Reading an antibody interface on an ArsR-type protein

The antibody covered a helical face of its target, together with an adjoining loop and the edge of nearby strands, a surface that mixed leucines with small polar and charged side chains. The target was an HTH arsR-type domain-containing protein from Pseudonocardia, and the sequence used may represent just one domain of it.

Target: MHAPTRLSLLSLLSATDRIEFGLLRDGLALSDSALSKQLGILEEAGLVALERDGVGRGKRVRVRMTDSGRRTFDDHVAALQAIVRRGAPGPPSQSTSAS

Starting antibody Fv: VH: EVQLVESGGGLIQPGGSLRLSCVVSGFTNSFPSMSWIRQAPGKGLEWVSVILNEWFSLYADSVKGRFTISRDSSQNTLYLQMNSLRAEDTAVYYCARLKTKDNAWGQGTLVTVSS VL: DIQMTQSPSPLSASVGDRVTITCQASQDITNYLNWYQQKPGKAPKLLIHDATTLQAGVPSRFSGSGSGTDFTFTISSLQPEDIATYYCQQYDLYPPTFGGGTKVEIK

A model of the two together, with the target as the first chain:
């Protein structure tokens, strides 16, 4: 569960320069707390950066993959895809509204 | 070398439907995230949609519910299904990768929505 | 959505002139701003990302500055091949939005 979820999260982040927390949460079908926990692990490892609009609650949080995260993800995915292709399921499909 | 080639544009009446295609080549990974951007004649650029992966796409409010972005990775082709077309949808439609490191654009295909 | 207001439009200048285009965001976008060049009949070409960083192969006469809400694009010495429409584009939030464009013409 945890490792495939972090891989799905990094895969989505690799597709864009940055994305706000709410869209990332919706794209992965996660709760706020589940996404926050996964992002905390990745931020501590230096693979993602979290950026806030100013100070305080209610501000939008943006997420991006760091250069280190990009390199690590690209290397890791090349090695793992031969292994993971043995039937790992993807996240549920959904269409979400921007704003 | 990255190449993006759009097709499927043409003249259509309001309320009609059209499907645009974009054949993608030259990327080193399987099939990258892709966007559609449009430009009305003599006007500026407007982002329309992005497909980020097989399960997640985003749309501009002006096209939500009418346009659908999709891809066929076996054909390296991006699609834009456009339904319920309106005069204000008249534009050159570009397929593009908008990421700063792999920014690339096709040459565009013209869609004209006119009575 | 974040509105991007670009000025002037249009702009006429002579070869060798310093050309300055401004772009204002409706909210703080830090430095998540791109500049594009579009020549007639062609697709846009990315010149500058992160407000100030030139793409590889872009001539040094092009530069960008600013952060927050106010951004500037400068051509230090206008050349004939620089005749184009220039667009700013933010990528702080979806949807990415573009300025209205500045058509640069030779007097």

All structures and effects on binding here were computed with a prediction model, and none was measured. Numbering runs sequentially along each chain rather than following an antibody scheme. Antibody residues are marked heavy-chain or light-chain, and each round was compared with the incumbent, the best design up to then.

Round 1 combined heavy-chain S33V+F56T, and predicted binding was weaker. In CDR-H1, heavy-chain S33 had hydrogen-bonded to the backbone of target A15, whereas valine only leaned against A15 and T16. In CDR-H2, heavy-chain F56 had covered target L12, L23 and G27, while threonine made just a hydrogen bond to the G27 backbone. The antibody also shifted, breaking light-chain bonds to target T16 and R18. Uncovering the leucines was a plausible cost, though either mutation could have been responsible.

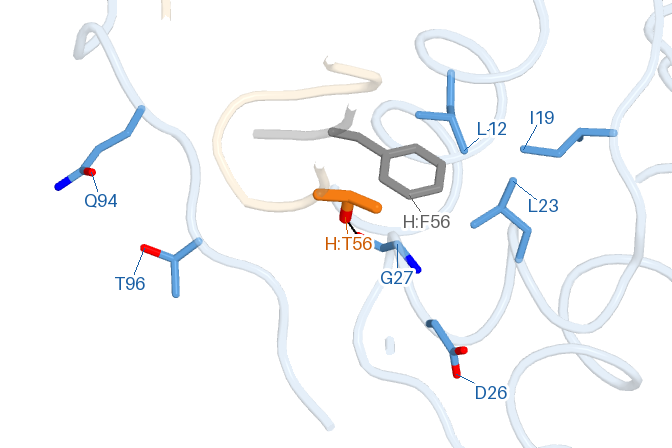
Heavy-chain F56T near target L12, L23 and G27, with the old side chain gray, the new one orange and target residues blue. These views use one predicted model apiece and draw its polar contacts as dashes; the description keeps to bonds found in a majority of the models.

In round 2, heavy-chain K99H plus light-chain Y94E lowered predicted affinity. Heavy-chain K99, in CDR-H3, had bonded to the backbone of target S14, close to the like-charged R70. Histidine bonded to target D17 and R70 instead. In CDR-L3, light-chain Y94 had bonded to target T16 and rested against I19 and L23, but glutamate kept only L23, and the antibody moved. A charge beside those greasy side chains may have been a poor trade. The starting design remained the incumbent.

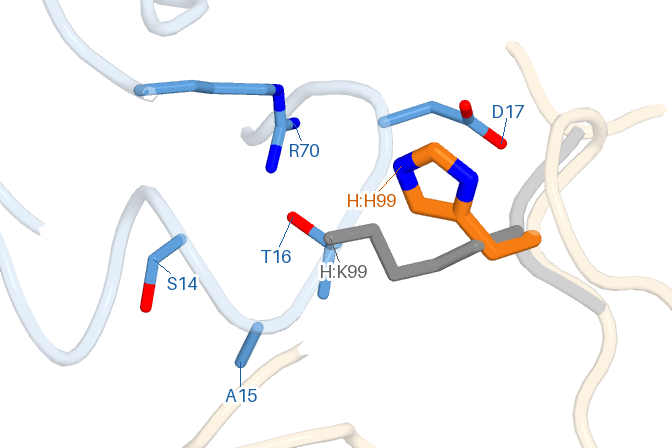
Heavy-chain K99H with target S14, A15, T16, D17 and R70.

Round 3 made light-chain Y94W alone, which was expected to give a stronger binder. Tryptophan preserved the contacts with target T16, I19 and L23 and added a hydrogen bond to the backbone of R18. Its broad ring and polar NH probably suited a site where nonpolar side chains met exposed backbone. This design became the incumbent.

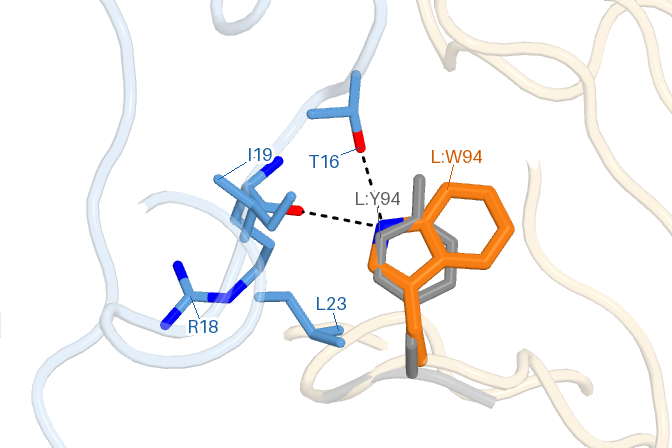
Light-chain Y94W with target T16, R18, I19 and L23.

Heavy-chain S30P, in round 4, left predicted binding about the same. Neither serine nor proline made a lasting contact from this CDR-H1 position, so there was apparently little to gain or lose. The incumbent stayed.

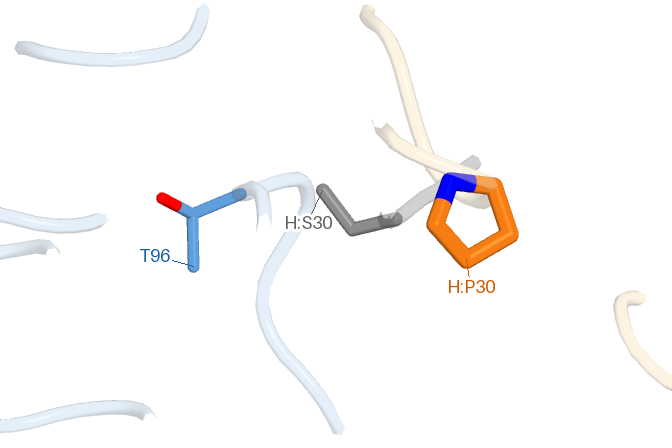
Heavy-chain S30P and target T96, with the old binder laid onto the new pose.

Round 5 paired heavy-chain L52F with light-chain W94N, and by the model the result was less likely to bind. Heavy-chain L52, in CDR-H2, had touched target L12 and A15, but phenylalanine reached only L12. Asparagine at light-chain 94 bonded to target E20 and kept L23, while giving up T16, R18 and I19. Light-chain Y32 and Y91 also lost contacts with target R18. New hydrogen bonds did not seem to repay those losses, and both mutations were dropped.

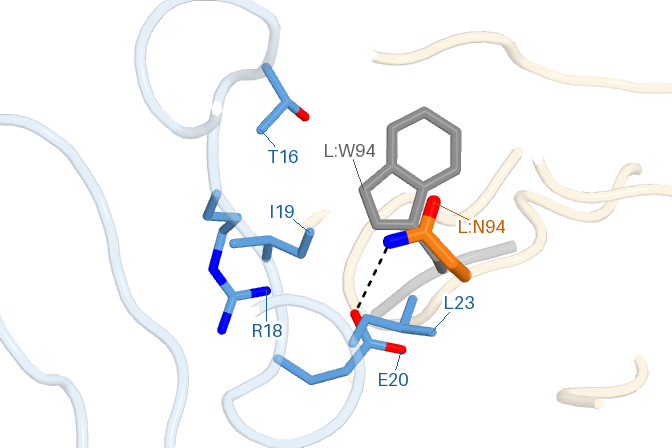
Light-chain W94N with target T16, R18, I19, E20 and L23.

With heavy-chain S33D+L58F in round 6, predicted binding was far weaker. The model could not place the antibody reliably, leaving no new contacts to interpret. Heavy-chain S33 had sat against target A15, and heavy-chain L58, in CDR-H2, against target L23. Burying a carboxylate beside a backbone carbonyl, or crowding a leucine with a ring, could each have done harm. Neither was kept.

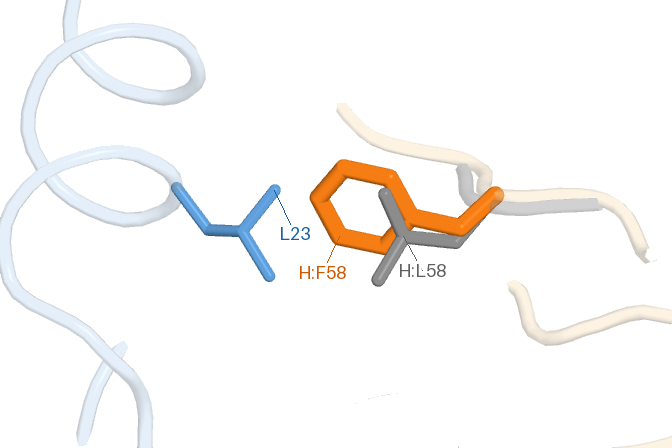
Heavy-chain L58F and target L23, with the variant laid onto the earlier design's pose.

Round 7 brought heavy-chain S33G plus light-chain Y91D, and predicted affinity increased. Glycine gave up the hydrogen bond to target A15 and only grazed that residue. In CDR-L3, light-chain Y91 had lain against target D17 and R18, whereas aspartate formed a salt bridge and a backbone hydrogen bond with R18, despite the nearby negative charge of D17. Light-chain D92 and Y32 lost their bonds to that arginine, but Y32 now rested on target E51 and R62, and heavy-chain W55 reached target S8. Better charge pairing or extra room at A15 could explain the gain. Both mutations entered the incumbent.

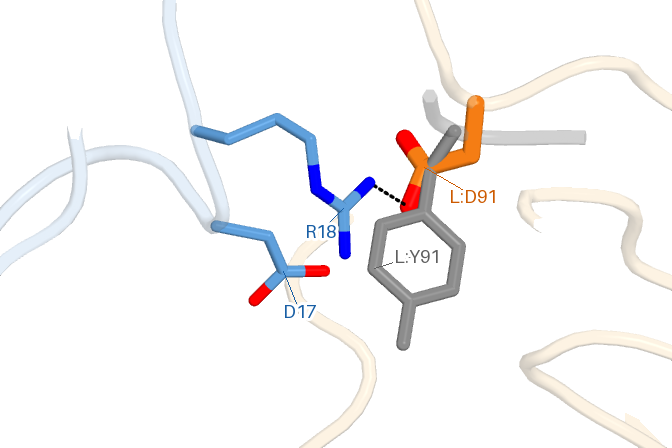
Light-chain Y91D with target D17 and R18.

Heavy-chain F31N+N53T, in round 8, was expected to help. Heavy-chain F31 had made no stable contact, but asparagine, whose amide can both donate and accept hydrogen bonds, bonded to target S11 and S14 and lay against F73. In CDR-H2, threonine settled onto target L12, which heavy-chain N53 had merely brushed. Heavy-chain S30 now engaged target D74 and V77 as well. The gain probably reflected this wider footprint on the helices, and the pair was carried forward together.

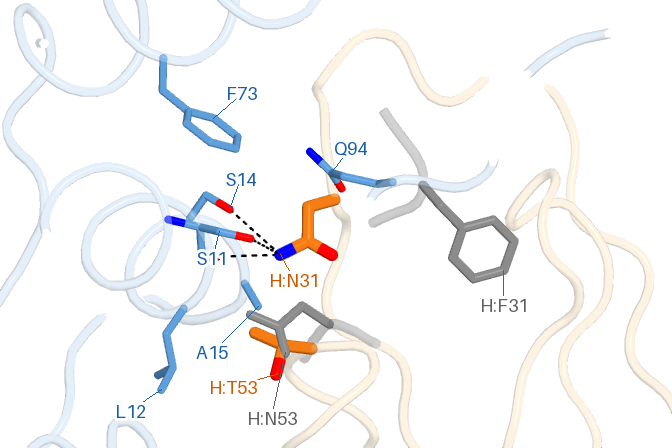
Heavy-chain F31N+N53T with target S11, L12, S14 and F73, the old binder laid onto the new pose.

Round 9 tried heavy-chain L52V+W55H, and predicted affinity fell sharply. Valine kept target L12 but exchanged A15 for T16. In CDR-H2, heavy-chain W55 had touched target S8 and T96 and bonded to the G27 backbone, while histidine held none of these. The antibody shifted, and light-chain contacts with target E51, R60 and R62 were lost. A local change in fit had apparently spread across the interface. The incumbent stood.

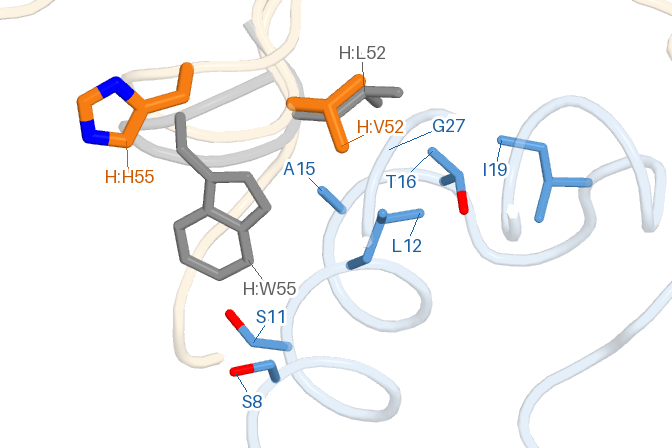
Heavy-chain L52V+W55H with target S8, L12, A15, T16 and G27.

Heavy-chain L52S+F56S, in round 10, was expected to be a much weaker binder. The serines bonded to target S11 and the S8 backbone, respectively, and both still touched L12, but their predecessors' contacts with A15, L23 and G27 vanished. As the antibody moved, heavy-chain S30 lost target F73, D74 and V77. Small hydroxyl groups were probably poor substitutes for nonpolar cover over the leucines, and the pair was discarded.

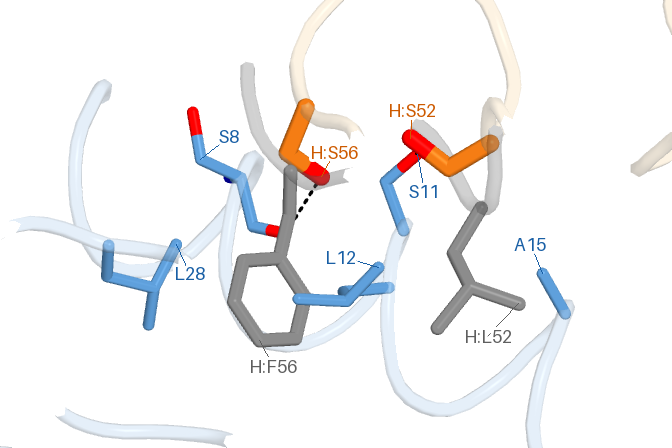
Heavy-chain L52S+F56S with target S8, S11, L12 and A15, the old binder laid onto the new pose.

Round 11 combined heavy-chain N31K+K99F, with little change in predicted binding. Lysine at heavy-chain 31 lost the bonds to target S11 and S14, and phenylalanine at heavy-chain 99 made only a backbone bond to target D17. In the altered pose, heavy-chain W55 reached target L12 and L28. That packing, or removal of a positive charge near target R70, may have offset the losses, but the contacts did not settle the matter. The incumbent was retained.

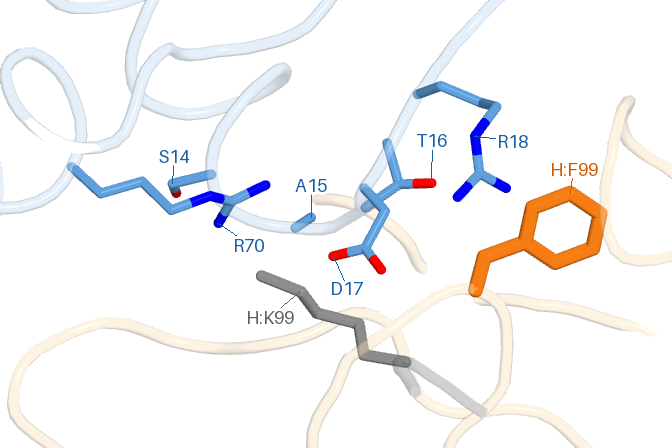
Heavy-chain K99F with target S14, A15, T16, D17 and R70.

In round 12, heavy-chain W55V was expected to make essentially no difference. Valine lost the tryptophan's contacts with target S8, G27 and T96, and light-chain D28 lost its bond to target R60. Those contacts therefore seemed dispensable. This pointed toward heavy-chain L52V in round 9, although histidine at heavy-chain 55 might have carried its own penalty. The valine was not adopted.

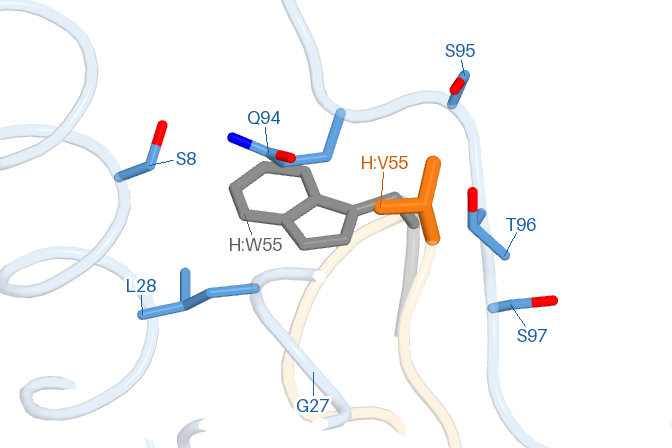
Heavy-chain W55V with target S8, G27 and T96.

Predicted affinity held roughly level with light-chain D50I in round 13. The CDR-L2 aspartate had only skimmed target R18, and isoleucine made no consistent contact, though heavy-chain T100 gained a bond to target D17. A charge so loosely engaged had probably contributed little. The incumbent did not change.

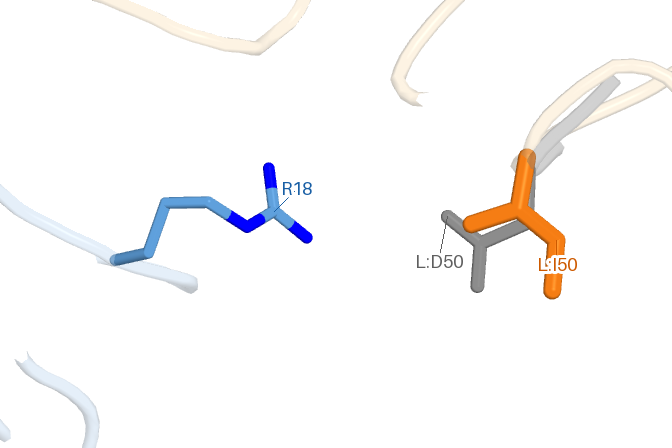
Light-chain D50I and target R18.

Round 14 made light-chain I29L, and by the model it was about as likely to bind. In CDR-L1, isoleucine had not held the target, and leucine just reached target R62, to which neighboring light-chain T30 gained a hydrogen bond. This conservative swap at the rim was not carried forward.

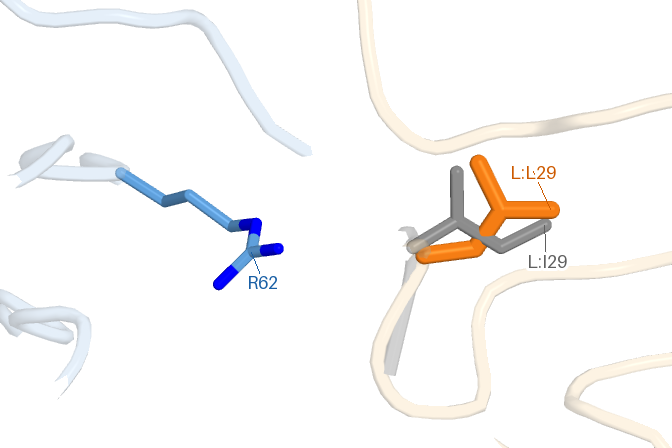
Light-chain I29L and target R62.

Heavy-chain S30P plus light-chain Y32E, in round 15, was expected to hurt. Since round 4, heavy-chain S30 had come to bond with target R70 and D74 and touch F73 and V77, and proline, lacking both a hydroxyl and a backbone NH, hardly reached D74. In CDR-L1, glutamate formed a salt bridge with target R18 but lost the tyrosine's contacts with E51 and R62. The antibody shifted, and heavy-chain N31 let go of target S11. A once harmless proline may have become costly in its new setting, though the glutamate could equally have been the cause. Both were dropped.

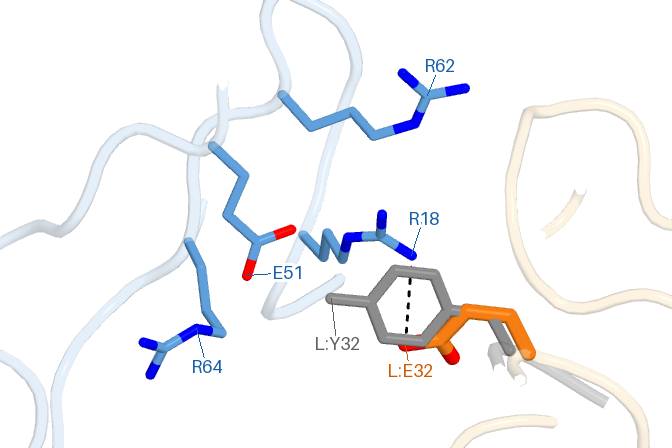
Light-chain Y32E with target R18, E51, R62 and R64.

Round 16 joined heavy-chain G33Y with light-chain D92L, and predicted binding weakened greatly. Tyrosine pressed against target A15 and T16, where glycine had left room. In CDR-L3, light-chain D92 had formed salt bridges with target R60 and R62, but leucine could only lean on R62. The antibody moved, and heavy-chain S30 lost target F73, D74 and V77. Crowding and lost charge pairing were both plausible causes, and the incumbent remained.

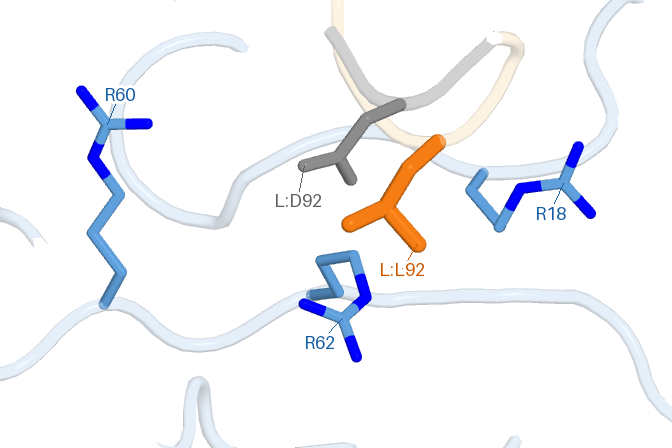
Light-chain D92L with target R18, R60 and R62.

The best design overall was the one from round 8, carrying heavy-chain F31N+S33G+N53T and light-chain Y91D+Y94W. Its predicted binding was far stronger than the start's, and its interface was modelled with confidence.

Final antibody Fv: VH: EVQLVESGGGLIQPGGSLRLSCVVSGFTNSNPGMSWIRQAPGKGLEWVSVILTEWFSLYADSVKGRFTISRDSSQNTLYLQMNSLRAEDTAVYYCARLKTKDNAWGQGTLVTVSS VL: DIQMTQSPSPLSASVGDRVTITCQASQDITNYLNWYQQKPGKAPKLLIHDATTLQAGVPSRFSGSGSGTDFTFTISSLQPEDIATYYCQQDDLWPPTFGGGTKVEIK

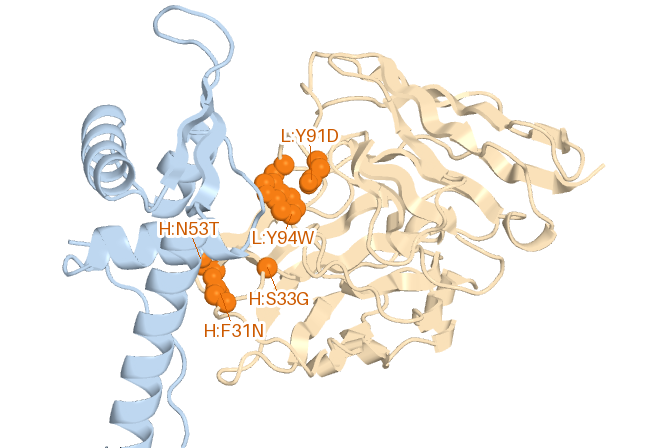
The final complex, target pale blue and binder pale orange, with side chains that differ from the start as orange spheres.

The predictions favored nonpolar cover over target L12 and L23, supplied by heavy-chain L52, F56 and L58, with T53 alongside. They favored tryptophan at light-chain 94, against target T16 and L23, the only improvement traced to a single mutation. The preferred design also had small polar residues at heavy-chain 30 and 31 facing the helices, glycine at heavy-chain 33 beside target A15, aspartates at light-chain 91 and 92 for target R18, R60 and R62, and light-chain Y32 over target E51 and R62. Heavy-chain 55 and light-chain 29 and 50 tolerated some change. The predictions argued against replacing heavy-chain L52 or F56, putting bulk or charge at heavy-chain 33, or removing the ring at light-chain 94 or the charge at light-chain 92, although each of these cautions rested on paired mutations.